User: The target is L-2-amino-thiazoline-4-carboxylic acid hydrolase from Eubacteriales.

Target sequence: MIKNEPKKYVGDYNVDAVRDAYENRGRWYYFLVKEGLEQGLPLEFARDAMHEAGLFLGKSRFNGIDNLKDFADEFMTYGVEKVNEGEVVKLSEEEFEVDLGYCPLVNAWQKLEQDEKFLADICDICMEMDRGIAESLGMSMDLKATIASGCGKCTMCFKK

Starting minibinder: QFLSKKQVDAIFRLLDKLAKNSGLSPEDFKSLLSDVKKKIKTKDPKAVFKFLLQFVANGYDWF

A model of the two together, with the target as the first chain:
């Protein structure tokens, strides 16, 4: 059972506005995936697209980063910290782990989709972007928990 | 697999609905439509949807 309620920054007008925009991005993602399926594409087409987007970001936004401390500094944006209620759990030379407490994308998807397995699948595929970012930097990302699979939080672990 | 005219029309109708609620500038939307039209000409449906998903993934400056 998916539990996804914002607990921080509720009523902050900037955070609320960005959460609304993230929900719109979530609707774009959802409907484009569904339309691709309707057109006969296998779901994994979306994973390929997200992976390529991650490789691009690693070579652009994260270009030149070769250690987890600098990566974490760049990764922990306003969106990750405020909108997704992100908290750093571990940060060392070998591991950077972050918990996300709220996902506006899942919030939007739950209003549109009843199949929780499908929600978990499209969430995992969406996170392929972060796997692509990590790969481009010589790192890996392990998605240990997701809100979309009923864990009550998302846990992302980057390793070098 | 080639995209039919019906499928192409459905894609553009979807884009129009999504863009109206996104805050895209008229110029950014015009650029998006131009790129989609180029991908449709390749007659590769994967290329169209991969581009659109990548646009969503990389378009974090919508706001």
């Amino acid at each position: 059972m998916i539990k996804n309620e914002p607990k921080k920054y509720v009523g902050d007008y900037n955070v609320d506005a960005v959460r609304d925009a993230y929900e719109n991005r979530g609707r774009w993602y959802y409907f484009l995936v569904k339309e691709g399926l309707e057109q006969g594409l296998p779901l994994e087409f979306a994973r390929d697209a997200m992976h390529e987007a991650g490789l691009f970001l690693g070579k652009s936004r994260f270009n030149g980063i070769d250690n987890l401390k600098d990566f974490a500094d760049e990764f922990m944006t306003y969106g990750v910290e405020k909108v997704n209620e992100g908290e750093v759990v571990k940060l060392s030379e070998e591991e950077f782990e972050v918990d996300l407490g709220y996902c506006p994308l899942v919030n939007a998807w739950q209003k549109l989709e009843q199949d929780e397995k499908f929600l978990a699948d499209i969430c995992d595929i969406c996170m392929e972007m972060d796997r692509g970012i990590a790969e481009s930097l010589g790192m890996s990302m392990d998605l240990k928990a997701t809100i979309a699979s009923g864990c009550g939080k998302c846990t992302m672990c980057f390793k070098k | 697999q080639f995209l039919s005219k019906k499928q192409v029309d459905a894609i553009f109708r979807l884009l129009d609905k999504l863009a109206k609620n996104s805050g895209l500038s008229p110029e950014d939307f015009k650029s998006l439509l131009s790129d989609v039209k180029k991908k449709i000409k390749t007659k590769d449906p994967k290329a169209v949807f991969k581009f659109l998903l990548q646009f969503v993934a990389n378009g974090y400056d919508w706001f």

All structures and binding outcomes here are predicted rather than measured.

The first round makes Phe49Tyr and Leu53Phe in the binder. Phe49 lies against target Glu35, Gly36, Gln39, Leu41 and Phe45, and Leu53 against target Tyr29, Leu32, Val33, Phe45, Ala46 and Ala49. Will these mutations let the binder engage more strongly?

Reply: No, far less strongly by prediction, so the starting design remains the parent. The variant has no reliable placement on the target. Both side chains grow, which may overcrowd a snug, mostly nonpolar site.

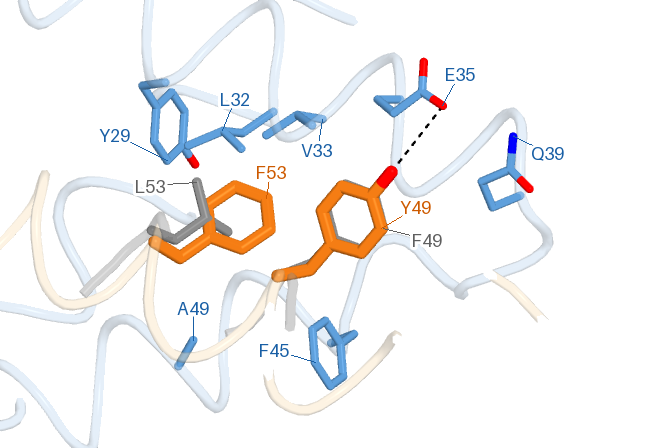
Binder Leu53Phe and Phe49Tyr, with old side chains in gray, new ones in orange and target residues, including Tyr29, Gln39 and Phe45, in blue. The close-ups each come from a single predicted structure, whose polar contacts are dashed; some don't hold up in repeat predictions, and the text doesn't count them.

User: Binder Leu24 grazes target Trp28, while Phe49 fills the site by target Leu41 and Phe45. Is Leu24Lys with Phe49Asp a neutral change?

Reply: No, it is predicted to be highly detrimental, with no dependable bound structure. Burying a charge in place of the Phe49 ring is probably costly, though Lys24 may contribute.

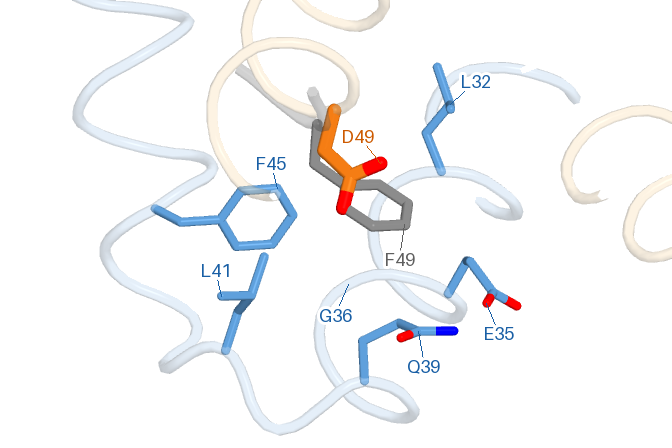
Binder Phe49Asp beside target Glu35, Gln39, Leu41 and Phe45.

User: Binder Gln54 hydrogen-bonds to target Glu52 and the Ala49 backbone, and Asn58 brushes target Ala53, Phe56 and Leu57. Is Gln54Tyr with Asn58Gly an improvement or a regression?

Reply: A large predicted regression. The new contacts are uncertain, but tyrosine may not reproduce glutamine's hydrogen bonds, and glycine may loosen the binder's third helix.

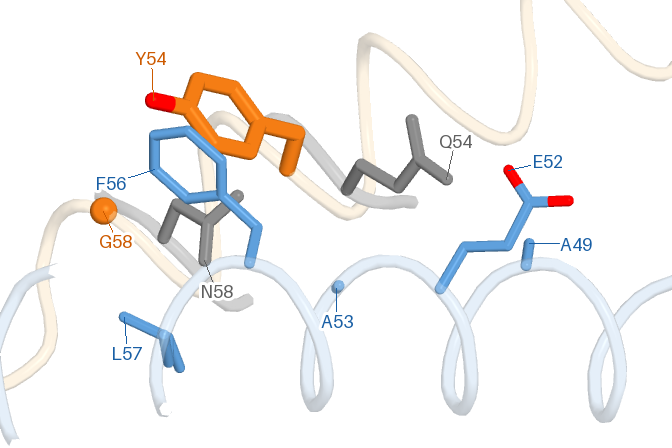
Binder Gln54Tyr and Asn58Gly near target Ala49, Glu52 and Phe56.

User: I only have budget for variants that improve binding. Does Leu14Phe with Gln54Met qualify? Binder Leu14 rests on target Phe31 and Glu35, and Gln54 makes those hydrogen bonds.

Reply: It doesn't; predicted binding falls sharply, and no clear pose emerges. Methionine lacks the hydrogen-bonding amide, and phenylalanine may be too bulky at position 14.

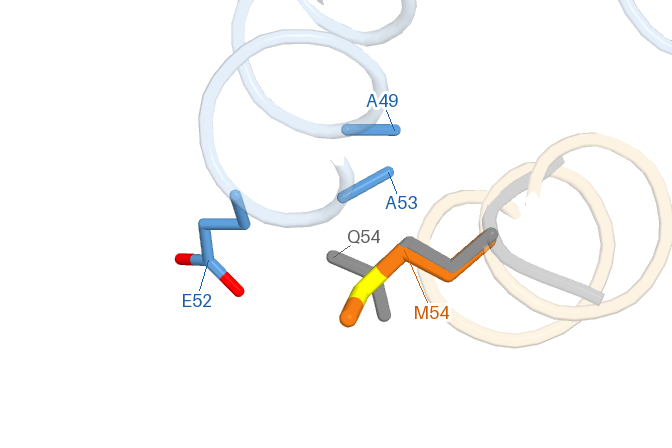
Binder Gln54Met with target Ala49, Glu52 and Ala53.

User: Binder Leu52 touches target Leu32, and the terminal Phe63 covers target Val18, Ala21 and Tyr22. Will Leu52Val with Phe63His strengthen engagement?

Reply: No, it is expected to be much weaker. Without a trustworthy pose, I can only infer that shorter valine and more polar histidine give up hydrophobic contact.

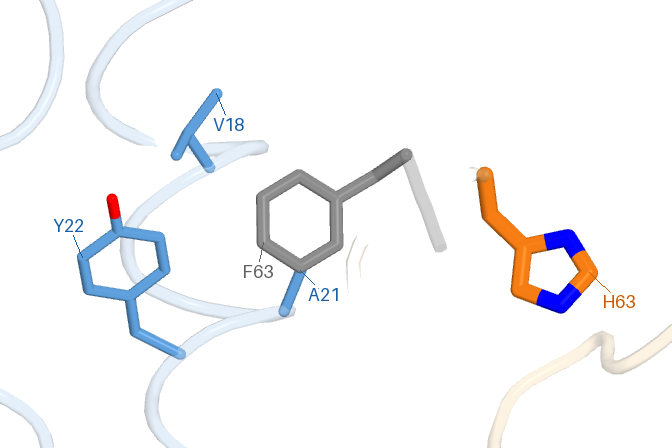
Binder Phe63His, overlaid on the parent's pose, near target Val18, Ala21 and Tyr22.

User: Is Leu52Val with Leu53Asp neutral? Both binder leucines meet target Leu32, and Leu53 also reaches the pocket around target Val33 and Phe45.

Reply: No, modelled binding suffers badly, and the binder's position is unresolved. Aspartate would bring a charge into a greasy pocket, a likely penalty, although its effect can't be separated from valine's.

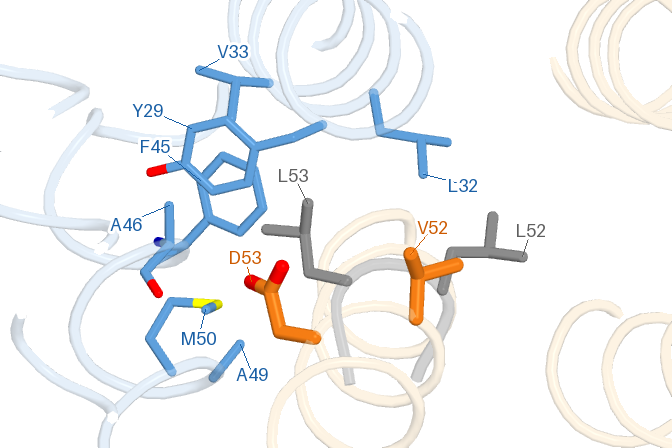
Binder Leu53Asp and Leu52Val, overlaid on the parent's pose, with target Leu32, Val33 and Phe45.

User: Binder Leu18 leans on target Trp28 and makes a backbone hydrogen bond to it, while Leu52 contacts target Leu32. Is Leu18Met with Leu52Tyr a step forward or back?

Reply: A long step back in the predictions, with no settled interface. Tyrosine may not fit at position 52, and flexible methionine may hold the tryptophan less well.

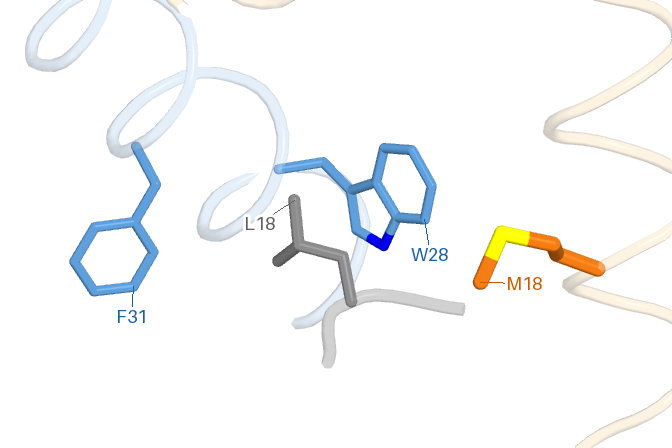
Binder Leu18Met, superimposed on the parent's pose, beside target Trp28 and Phe31.

User: Binder Lys50 lies along target Asp48 and Ala49 and forms a salt bridge with Glu52; binder Leu14 meets target Phe31 and Glu35. Does Leu14Met with Lys50Leu earn a place in my budget?

Reply: It doesn't; computed binding goes down. The pose is uncertain, but leucine cannot form a salt bridge and probably suits this acidic patch poorly. Met14 may also play a part.

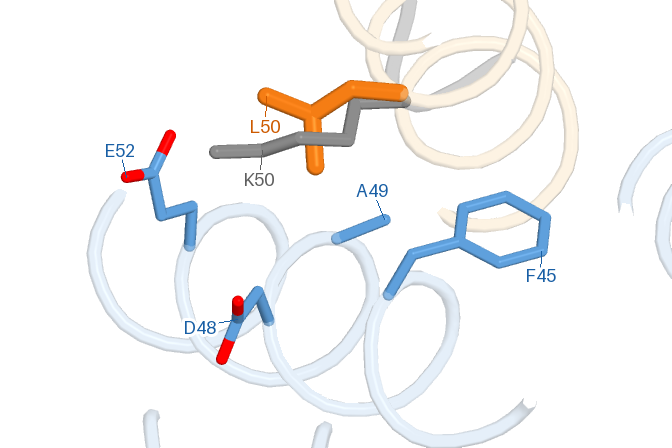
Binder Lys50Leu near target Asp48, Ala49 and Glu52.

User: Binder Leu18 and Val56 both touch target Trp28, and Val56 also meets target Arg25. Will Leu18Tyr with Val56Lys give a stronger hold?

Reply: No, a far weaker one is predicted, with no reliable contacts to inspect. Lysine may be repelled by target Arg25, and tyrosine may crowd the tryptophan.

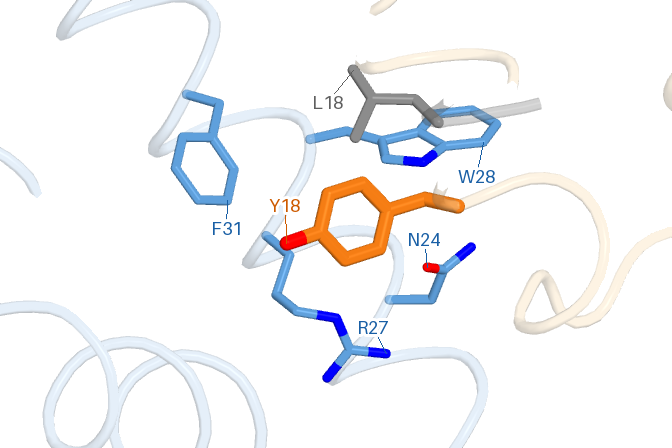
Binder Leu18Tyr with target Asn24, Arg27, Trp28 and Phe31.

User: In the binder's first helix, Leu15 contacts target Trp28 and Asn21 skims target Asn24. Is Leu15Phe with Asn21His neutral for binding?

Reply: No, it is computed to be detrimental. The complex is too uncertain to show why, though a larger ring at position 15 could disturb the fit around the tryptophan.

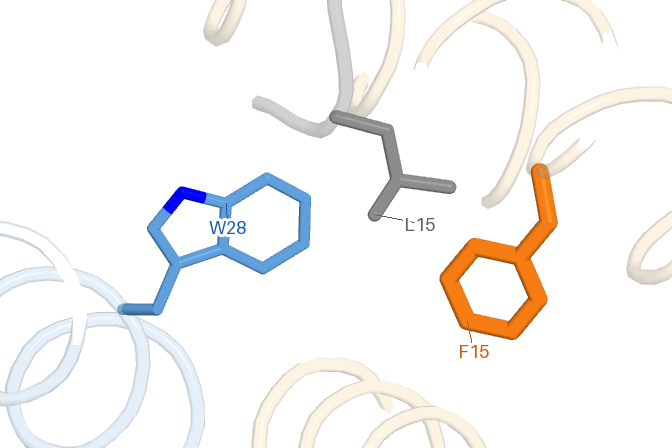
Binder Leu15Phe, laid onto the parent's pose, beside target Trp28.

User: Binder Gln7 hydrogen-bonds to target Gln39, and Leu53 occupies the nonpolar pocket. Does Gln7Arg with Leu53Phe improve on the parent or regress?

Reply: It regresses in predicted binding and lacks a convincing pose. Both variants containing Phe53 lose ground, suggesting limited room in the pocket, but neither tests it alone.

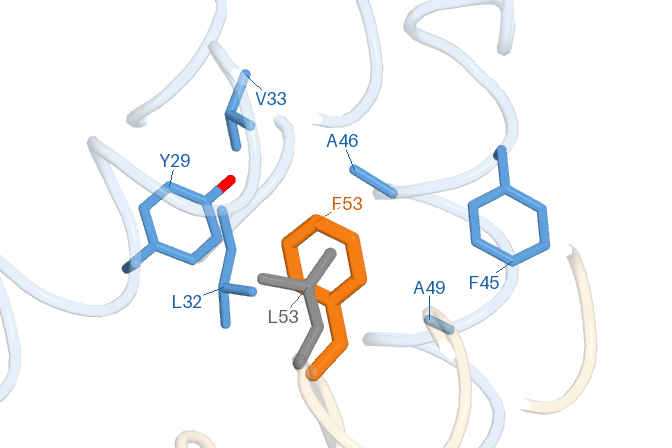
Binder Leu53Phe among target Tyr29, Leu32, Val33 and Phe45.

User: Binder Ala19 just reaches target Trp28, and Asn58 lightly touches target Ala53, Phe56 and Leu57. Is Ala19Glu with Asn58Val worth my budget?

Reply: It isn't; predicted binding drops. No firm pose emerges, and such light contacts explain little, though valine is generally a poor helix former.

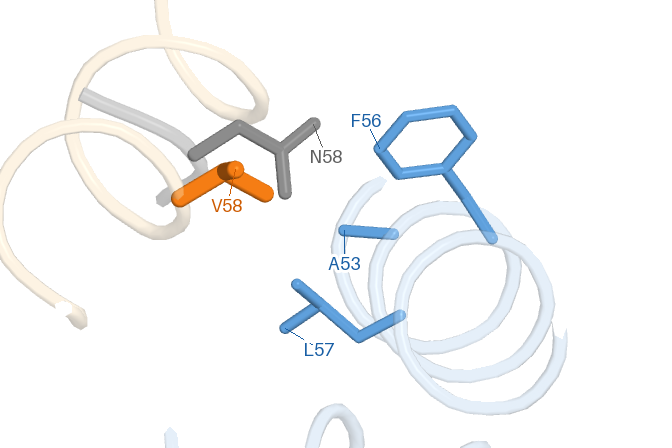
Binder Asn58Val near target Ala53, Phe56 and Leu57.

User: Will Phe55Leu with Val56Glu tighten binding? Both original binder residues sit against target Trp28, with Val56 also against target Arg25.

Reply: No, modelled binding is far weaker, and the arrangement is unclear. Glutamate could in principle pair with the arginine, but losing nonpolar cover around the tryptophan may matter more.

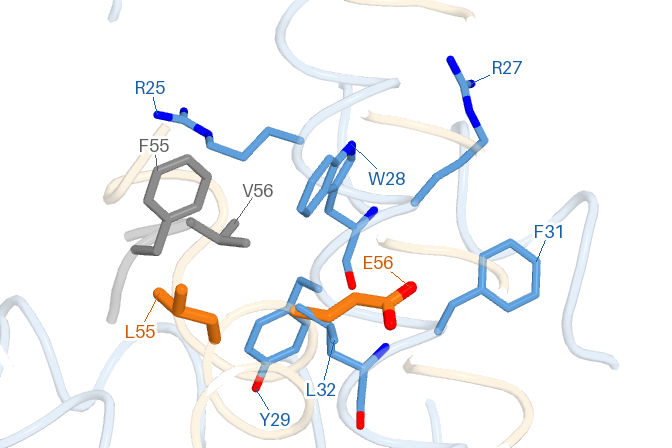
Binder Val56Glu and Phe55Leu, overlaid on the parent's pose, near target Arg25, Trp28 and Leu32.

User: In the binder's loops, Gly23 makes no lasting target contact and Tyr60 grazes target Arg25. Is Gly23Asp with Tyr60Phe a neutral change?

Reply: No, it is predicted to be highly beneficial, and this variant becomes the parent. Phe60 settles against target Arg25, while Asp23 has no persistent partner on the target. Binder Leu14 gains target Leu32, and binder Gln7 switches to a backbone hydrogen bond with target Gln39. Target Trp28 loses its hydrogen bond to binder Leu18 and its packing with binder Ser22.

Dropping the hydroxyl may make the ring easier to bury, and aspartate may steady its loop, but neither mutation can be credited alone.

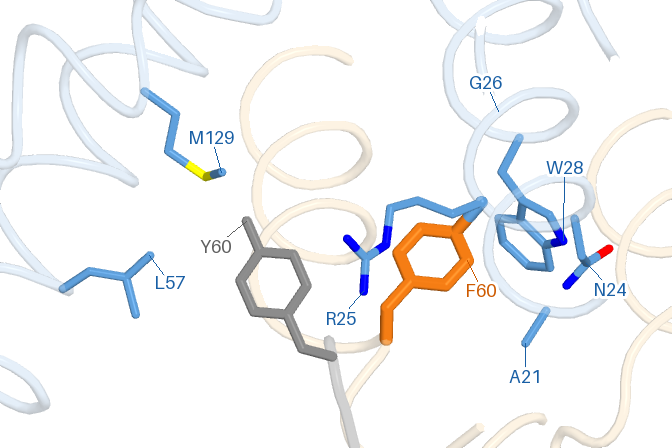
Binder Tyr60Phe with target Ala21, Arg25, Trp28 and Met129.

User: Binder Ala10 brushes target Glu35 and Gln39, while Lys46 rests on target Phe45 and forms a salt bridge with Asp48. Is Ala10Ser with Lys46Tyr an improvement or a regression over the new parent?

Reply: A predicted improvement, so both mutations join the parent. Ser10 hydrogen-bonds to target Glu35. Tyr46 spreads across target Leu41, Pro42, Phe45 and Asp48, replacing the salt bridge with a hydrogen bond to Asp48. The gain could come from the ring's broader coverage, serine's new bond or both.

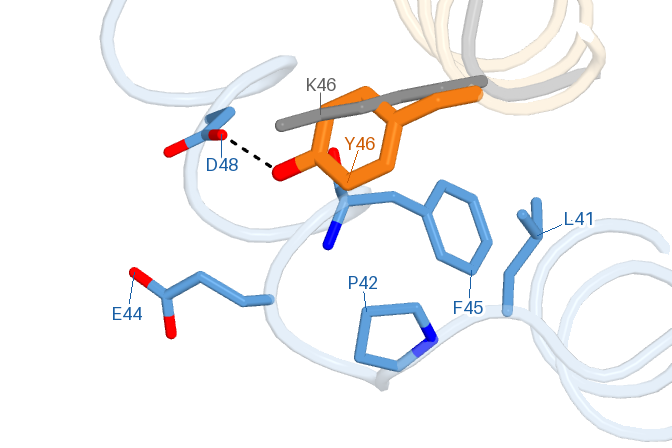
Binder Lys46Tyr beside target Leu41, Pro42, Phe45 and Asp48.

User: Binder Gln54 still bonds to target Ala49 and Glu52, and Phe63 now covers target Val18 and Ala21. Does Gln54Arg with Phe63Gln qualify for the budget?

Reply: It doesn't; computed binding falls steeply. Arg54 merely touches target Glu52, and Gln63 moves to target Arg25. Hydrogen bonds also vanish from binder Gln7 to target Gln39, and from binder Ser22 to target Asn24 and Trp28. Losing the terminal ring may unsettle the wider interface, though Arg54 could contribute.

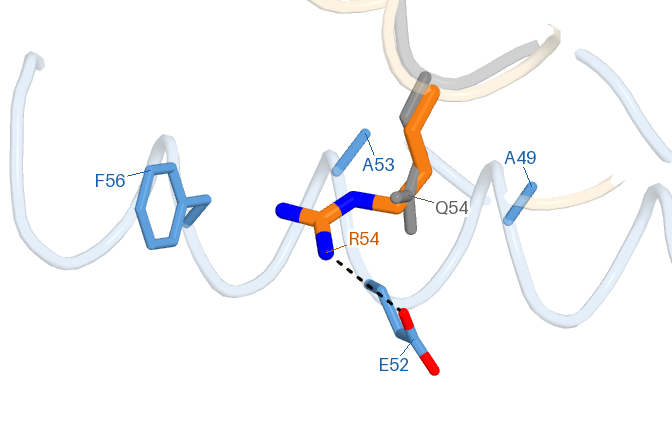
Binder Gln54Arg near target Ala49, Glu52 and Phe56.

User: Binder Leu18 now contacts target Trp28 and Phe31, with Phe63 on target Val18 and Ala21. Will Leu18Thr with Phe63Val engage more strongly?

Reply: No, much less strongly by prediction. Thr18 keeps target Trp28 but loses Phe31, and Val63 finds no stable contact. Binder Val56 picks up target Leu32, but the same Gln7 and Ser22 bonds disappear. Both replacements are probably too short to cover their nonpolar patches.

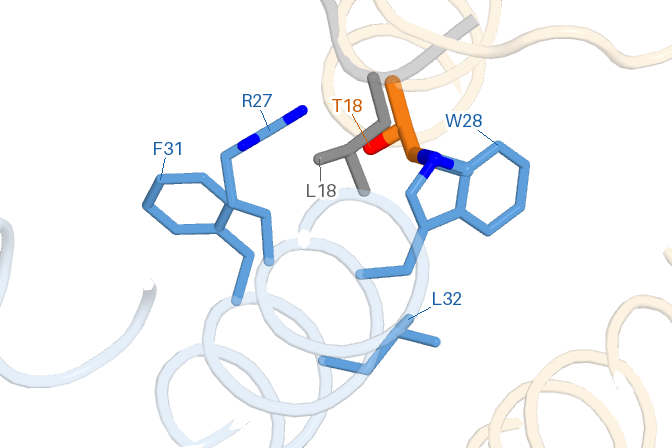
Binder Leu18Thr beside target Trp28, Phe31 and Leu32.

User: Binder Val8 has no regular target contact, and Gln54 bonds to target Ala49 and Glu52. Is Val8Ala with Gln54Arg neutral?

Reply: Yes, predicted binding is about the same, and the parent stays. Arg54 lies against target Ala49, Glu52 and Ala53, this time forming a salt bridge with Glu52, and binder Tyr46 adds a hydrogen bond to the backbone of target Glu44. The salt bridge may offset glutamine's lost bonds. This points to Phe63Gln as the likelier cause of the earlier loss with Arg54.

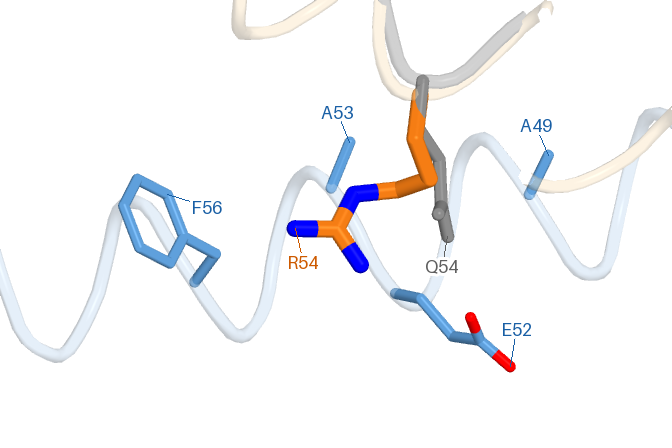
Binder Gln54Arg with target Ala49, Glu52 and Ala53.

User: Which design comes out best, and what does this target want?

Reply: The best carries Ala10Ser, Gly23Asp, Lys46Tyr and Tyr60Phe, and is predicted to bind far better than the start.

Final sequence: QFLSKKQVDSIFRLLDKLAKNSDLSPEDFKSLLSDVKKKIKTKDPYAVFKFLLQFVANGFDWF

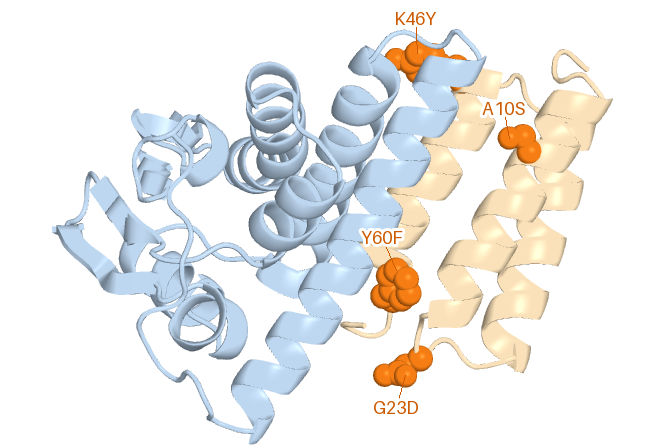
The final complex, with the target in pale blue, the binder in pale orange and side chains that differ from the start as orange spheres.

The predictions favor a close-fitting hydrophobic core, though paired mutations make each position's role an inference. Binder Phe49 and Leu53 fill the surface around target Phe45, while Leu14 and Leu52 meet target Leu32. Binder Leu18, Phe55, Val56 and, in the final model, Phe60 surround target Trp28, and a large nonpolar ring at position 63 covers target Val18 and Ala21.

At the rim, they favor polar partners for the target's acids: binder Ser10 for Glu35, binder Tyr46 for Asp48, and binder Lys50 with glutamine or arginine at 54 for Glu52. Both gains come from peripheral positions and leave the core residues intact. The predictions argue against putting charges into that core, swapping its leucines for aromatic rings, or shrinking the side chains at binder positions 18 and 63.